The target is a putative beta-lactamase-inhibitor-like PepSY-like domain-containing protein from Bacteroidales.

Target sequence: MKNFMKIRNLFFNTLVCAALTACTGDSTSGLPSGAKSFLNKHFSDVEISNVESDDDSDVEVTLENSIRIRFDRRGTWEEINTKKNGMSESLKKLLPNQINNYVSKNYPGRVIRKVERKKYGYEVTLNKPDPVVLKFTKGGAHIPEDEFAQ

Starting minibinder: QQQQQQRSERIRELIQRIQQYDEQYDQYIDRVQAEGLDPDNEKVRRLGRGHDRAYLELLAALAQ

Modelled complex:
Amino acid sequence: MKNFMKIRNLFFNTLVCAALTACTGDSTSGLPSGAKSFLNKHFSDVEISNVESDDDSDVEVTLENSIRIRFDRRGTWEEINTKKNGMSESLKKLLPNQINNYVSKNYPGRVIRKVERKKYGYEVTLNKPDPVVLKFTKGGAHIPEDEFAQ
Amino acid sequence: QQQQQQRSERIRELIQRIQQYDEQYDQYIDRVQAEGLDPDNEKVRRLGRGHDRAYLELLAALAQ
């Protein structure tokens, strides 16, 4: 009985993936080439759910797995919201190794829920149990919490 | 009085240097993404280190 449910779900997932693959060619036609390249490199196995532009020509892409990427007008990533998915190995290469090492050493078992490019470098938000916001320089050095500047 | 003016001039120079590294870093990241280059490369790391060095020097100058 349980094996039948597993087999049926596998077949259903295979059909859905094939149909979505056939439709992906047109979903990126309105994106800057840099955004298309980014999505193809990091998310080639995930279909696009929505594409929105705002007044400043920033483009926000929502994927079928709820991951959201904001690109600037040049098509360069500004923000990646991975939700529960965490950073893939290819996404981790976007960040200085010092950032990935800092998180694994100081917050073991946590995943990066969001990363945003900032003028000083990067802002990283961790998932559970409580959101932790960390700031890093462009070279990957940890910047102490803002409360020390107060 | 001369020391305070020299400190202010150094701070201004460091801010300009940070801005130059910011521009070069951001321009190169744009190029990496547009051309599909590996973002884990020595030029990205070098520009990041240059930015961080200037940033740390600025923090030290502000603390004097």

All structures and binding changes described here are computational predictions, not laboratory measurements.

## Design 1: D22Y

What happens when D22, in the binder's first helix, becomes tyrosine?

Prediction: Computed binding goes down. D22 forms a salt bridge with target K138, which a neutral aromatic ring cannot reproduce. The mutant cannot be placed on the target with confidence, so the lost charge pairing is only a likely cause. The starting sequence remains the working design.

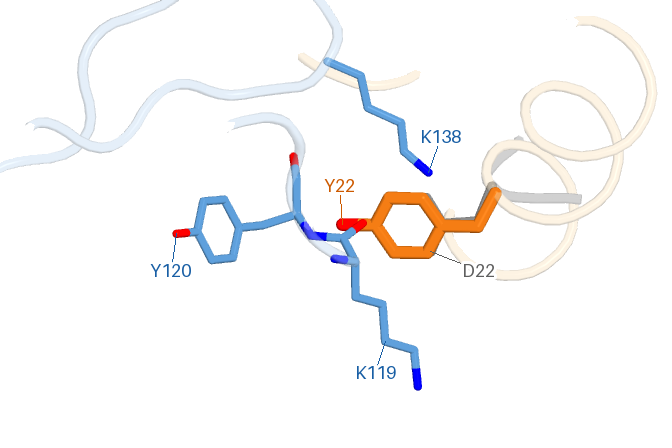
D22Y overlaid on the earlier pose near target K119, Y120 and K138, with the old side chain in gray, the new one in orange and target residues in blue. The close-ups each come from a single predicted structure, whose polar contacts are dashed; a bond that most other predictions lack is treated as absent in the text.

## Design 2: D26E

One turn along the same helix, how does glutamate compare with D26?

Prediction: D26E is predicted to weaken binding. The aspartate forms salt bridges with target R117 and K138, whereas the mutant's position on the target is uncertain. Glutamate keeps the charge and adds a methylene, which suggests that reach matters here as well. D26 stays.

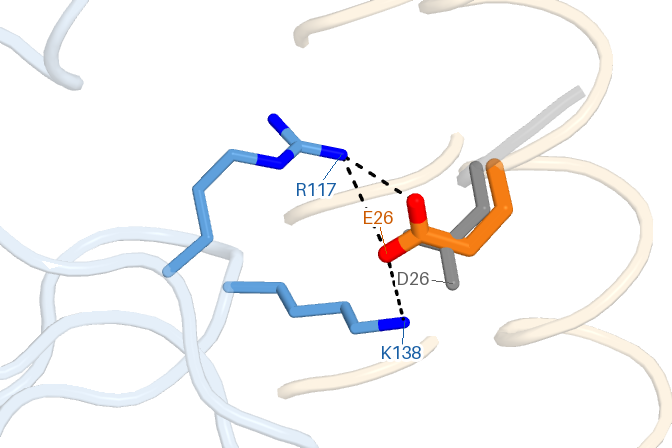
D26E beside target R117 and K138.

## Design 3: D30H

What does histidine do in place of D30, farther along the first helix?

Prediction: Predicted affinity increases greatly. D30 forms a salt bridge with target R74, but also lies close to the negative charge of target D72. H30 gives up the salt bridge while still resting against R74 and hydrogen bonding to target T76. Elsewhere, binder D22 now packs against target K138. Relief of the repulsion from D72 probably outweighs the lost ion pair. D30H enters the working design.

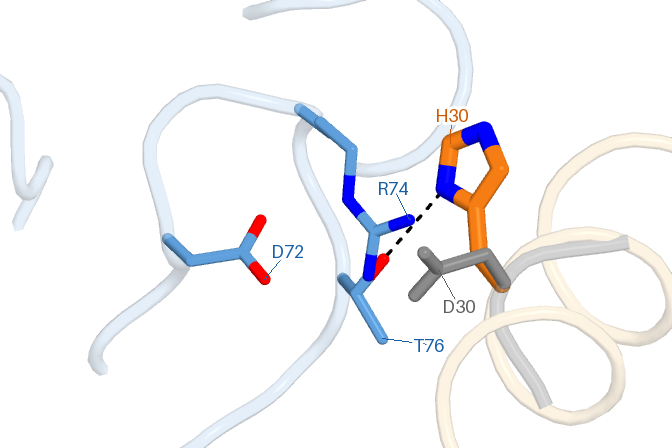
D30H with target D72, R74 and T76.

## Design 4: D52H

How does the same exchange fare at D52, in the binder's second helix?

Prediction: D52H is predicted to be advantageous. D52 lies against target T137 and G139, hydrogen bonding to the former and to the backbone of the latter. H52 still touches T137, but now packs against target I143 and hydrogen bonds to target E147. A ring that offers both a flat face and a hydrogen bond donor seems to suit this partly nonpolar, partly acidic patch.

The whole binder also shifts, so the gain may not be purely local. Among the changes, binder Y25 gains a hydrogen bond to the backbone of target K138, and binder I29 and P39 meet target R117 and L95, respectively. Binder D26 loses its salt bridge to K138. The working design is now D30H/D52H.

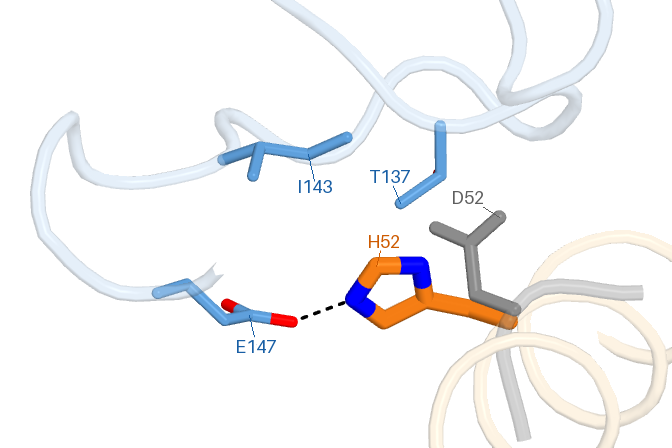
D52H near target T137, I143 and E147, with the old binder overlaid on the new pose.

## Design 5: H52K

What if binder position 52 carries a lysine instead?

Prediction: Computed binding goes down sharply. K52 forms a salt bridge with target E147, but lacks the histidine's packing against T137 and I143. Binder D40 and R45 also lose contact with target Q98. Pairing opposite charges apparently cannot make up for the fit of the ring, and H52 is kept.

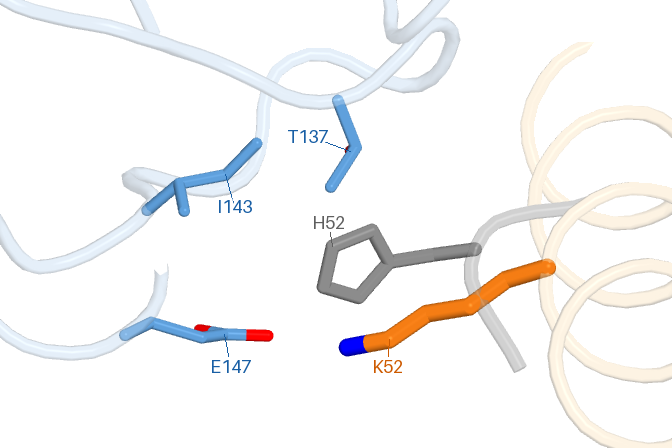
H52K with target T137, I143 and E147.

## Design 6: H52N

And how does asparagine do at that position?

Prediction: H52N is predicted to be very damaging. N52 hydrogen bonds to target T137, but engages neither I143 nor E147. The binder shifts, restoring the salt bridge from its D26 to target K138, while its I29 leaves target R117 and its P39 leaves target L95 and P96. Of the residues tried at position 52, only histidine combines packing on I143 with a bond to E147, which may explain its advantage. It stays in the working design.

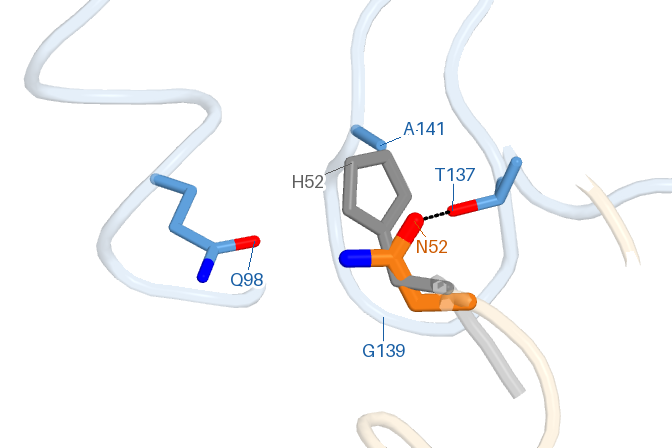
H52N near target Q98, T137, G139 and A141, with the old binder overlaid on the new pose.

## Design 7: H51M

What is the effect of methionine at the neighboring binder residue, H51?

Prediction: Predicted affinity decreases steeply. H51 sits against target Y120 and K138 and hydrogen bonds to the backbone of target K119. Methionine has neither a flat ring nor a comparable hydrogen bonding group, and either might be missed. The mutant yields no reliable binding arrangement in which to check this. H51 is retained.

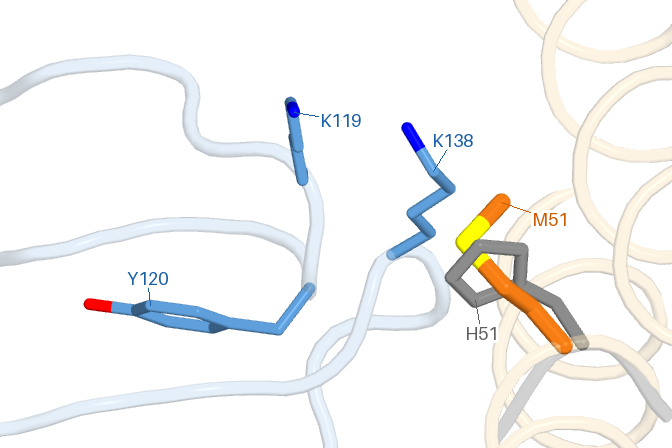
H51M overlaid on the earlier pose beside target K119, Y120 and K138.

## Design 8: L59I

Near the end of the second helix, what comes of swapping L59 for isoleucine?

Prediction: The mutation is predicted to be tolerated, with little change in binding. Both side chains rest against target F148. They are equally large and similarly hydrophobic, and this contact seems indifferent to where they branch. The working design keeps L59.

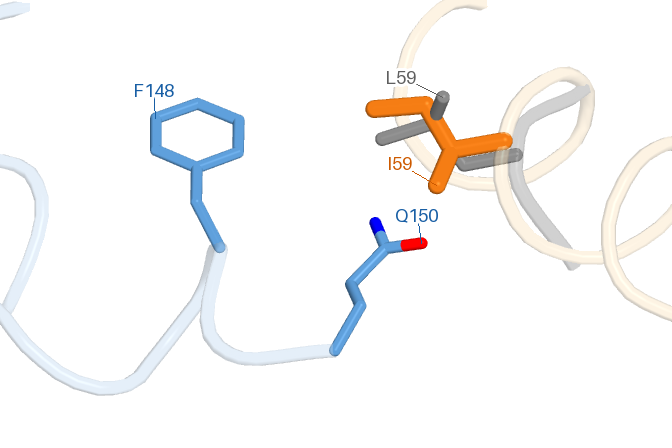
L59I near target F148 and Q150.

## Design 9: P39A

In the loop between the binder's helices, what follows when P39 becomes alanine?

Prediction: Computed binding stays about level. P39 lies along target L94, L95 and P96, and alanine still touches both leucines. The contact with P96 disappears, as does a hydrogen bond from binder D40 to the backbone of target Q98, at no evident cost. A small nonpolar side chain appears sufficient, but with nothing gained, P39 remains.

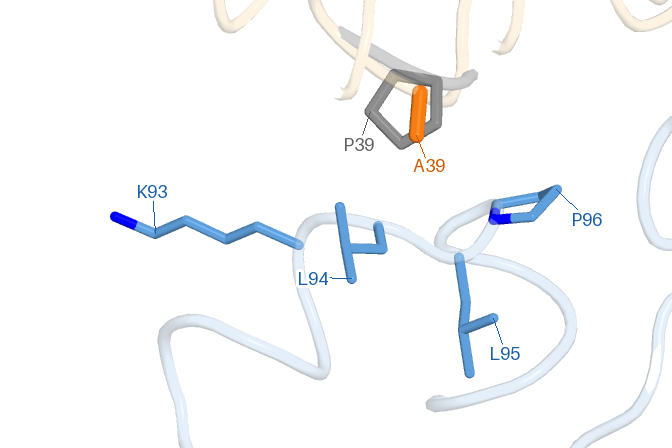
P39A beside target K93, L94, L95 and P96.

## Design 10: Y25E

Back in the first helix, how does glutamate perform in place of Y25?

Prediction: Y25E is predicted to weaken binding severely. Y25 packs against target Y122 and K138, and hydrogen bonds to Y122 and the K138 backbone. E25 still touches K138 and forms salt bridges with it and with target R117, but loses Y122 and the backbone bond. The binder's loop also trades packing on target L95 and P96 for polar contacts with target K41. Even among basic residues, charge seems a poor substitute for tyrosine's packing and hydrogen bonds. Y25 stays.

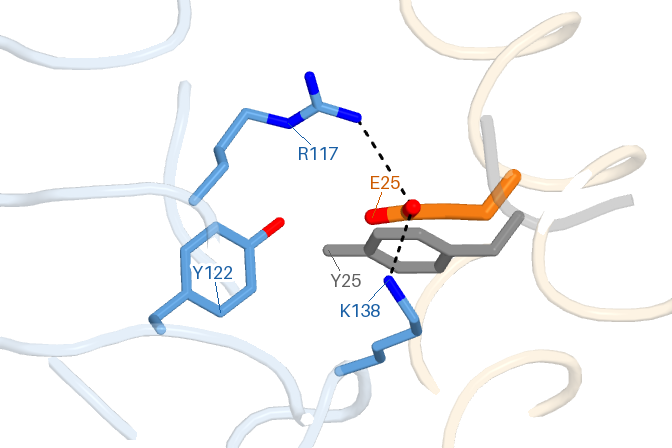
Y25E with target R117, Y122 and K138.

## Design 11: N41Q

At the start of the binder's second helix, what does lengthening N41 to glutamine do?

Prediction: The mutation is predicted to strengthen binding. N41 has no lasting contact with the target. Q41 hydrogen bonds to the backbone of target L95 and N97 and packs against target P96 and N97, so the extra methylene probably brings the amide within reach of this stretch.

Elsewhere, the binder's G36 backbone and D38 side chain engage target K41, and binder D26 regains its salt bridge to target K138. These changes may contribute too, although binder I29 leaves target R117 and binder P39 leaves L95 and P96. The working design becomes D30H/N41Q/D52H.

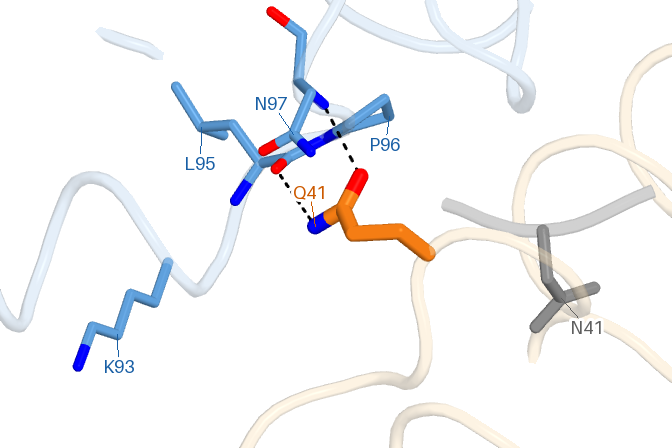
N41Q beside target K93, L95, P96 and N97.

## Design 12: Y55V

What happens if Y55, in the second helix, shrinks to valine?

Prediction: Computed binding drops a long way, and the mutant has no dependable placement on the target. Y55 only grazes target E147, so its contacts do not explain the loss. Valine is less favorable in helices, and an effect on the binder's own structure is one possibility. Y55 is kept.

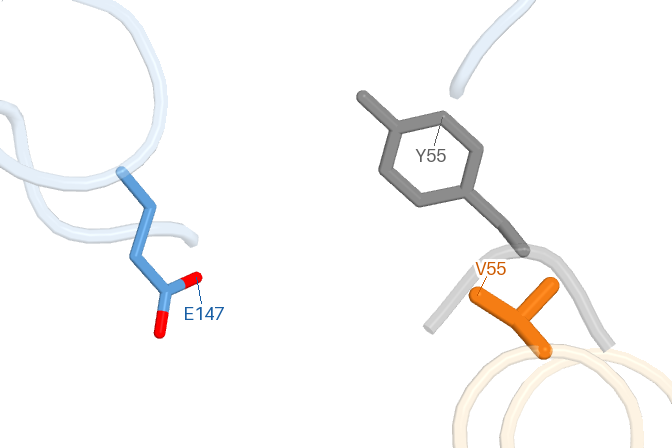
Y55V near target E147.

## Design 13: Y25F

How does phenylalanine compare with tyrosine at binder position 25?

Prediction: Y25F is predicted to be highly damaging. The mutation keeps the ring and removes only the hydroxyl, the group that lets this side chain hydrogen bond to target Y122 and the K138 backbone. How the mutant would sit is unclear. Taken with Y25E, the result suggests that the site needs a polar tip held in place by a ring. The working design retains Y25.

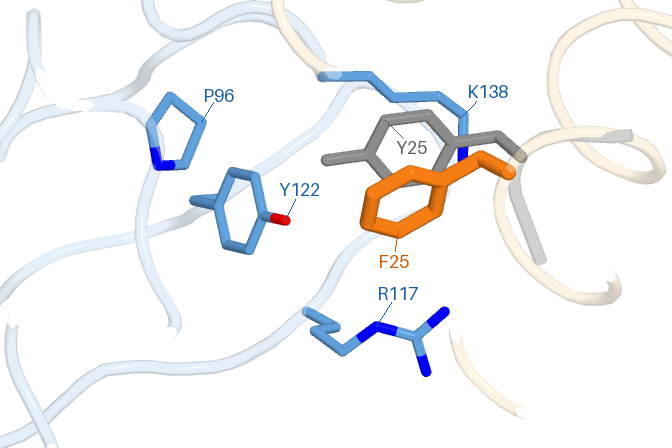
Y25F overlaid on the earlier pose near target P96, R117, Y122 and K138.

## Design 14: V44M

What does methionine bring in place of V44, early in the second helix?

Prediction: Predicted affinity is essentially unchanged. V44 touches target P96, and the longer methionine reaches L95 as well. There appears to be room for a larger nonpolar group, but the added contact brings no clear benefit. V44 remains.

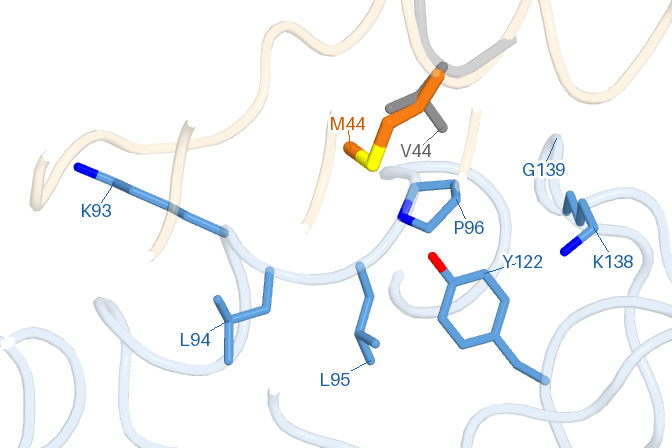
V44M with nearby target residues including L95, P96 and Y122.

## Design 15: L59R

How does the binder respond to arginine at position 59?

Prediction: L59R is predicted to be tolerated, without a clear gain. In the current working design, L59 only brushes target E147. R59 lies against that glutamate, forms a salt bridge with it and hydrogen bonds to its backbone. At the edge of the interface, such bonds may do little more than repay the cost of displacing water and fixing a flexible side chain. L59 stays.

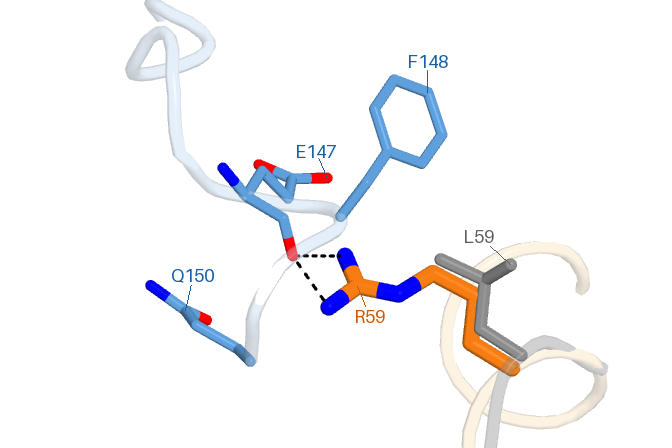
L59R near target E147, F148 and Q150.

## Design 16: A34Q

At the end of the first helix, what results from changing A34 to glutamine?

Prediction: Computed binding hardly moves. A34 uses its backbone to hydrogen bond to target S37. Q34 instead bonds to target S33 and the backbone of target G34, and packs against that glycine. The two sets of contacts seem roughly equivalent, and the working design keeps A34.

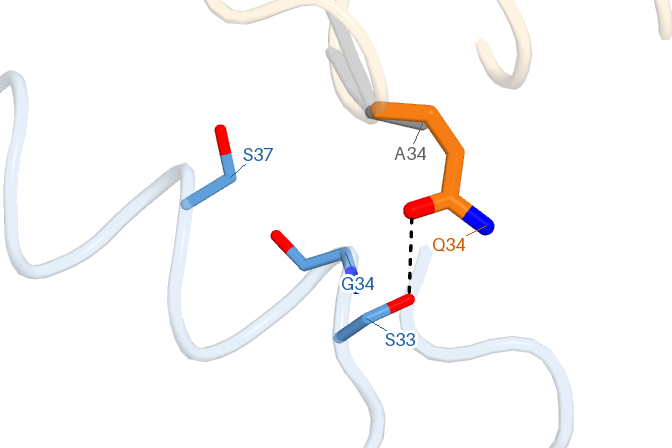
A34Q with target S33, G34 and S37.

## What the target wants

The best design is D30H/N41Q/D52H, with a confidently modelled interface and much stronger predicted binding than the start.

Final sequence: QQQQQQRSERIRELIQRIQQYDEQYDQYIHRVQAEGLDPDQEKVRRLGRGHHRAYLELLAALAQ

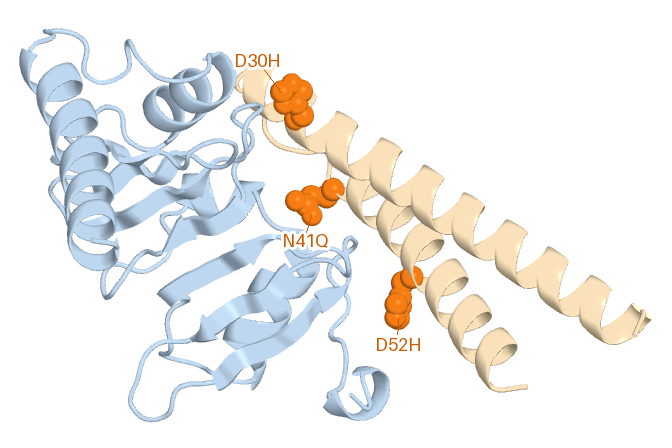
The final complex, with the target in pale blue, the binder in pale orange and the side chains changed by D30H/N41Q/D52H as orange spheres.

On the binder's first helix, the predictions favor aspartates at 22 and 26, facing the target's basic R117, K119 and K138. Between them they favor tyrosine at 25, with its ring and hydroxyl engaging target Y122 and K138. At 30, histidine is strongly preferred to an acid that would sit near target D72. Binder Q33 hydrogen bonds to the backbone of target G34, G75 and W77, although no mutation tests its importance.

On the second helix, the predictions favor glutamine at 41 to reach the backbone of target L95 and N97, histidine at 51 against target K138, and histidine at 52 between target T137 and E147. Tyrosine is best retained at 55 despite its slight contact. Binder positions 34, 39, 44 and 59 accept the substitutions tried with little predicted effect.

The predictions argue against trading a well-fitted ring for a salt bridge, as in Y25E and H52K, and against assuming that small changes such as D26E and Y25F are harmless. They favor side chains whose length, shape and hydrogen bonding all match the site, since added contacts alone do not reliably raise predicted affinity.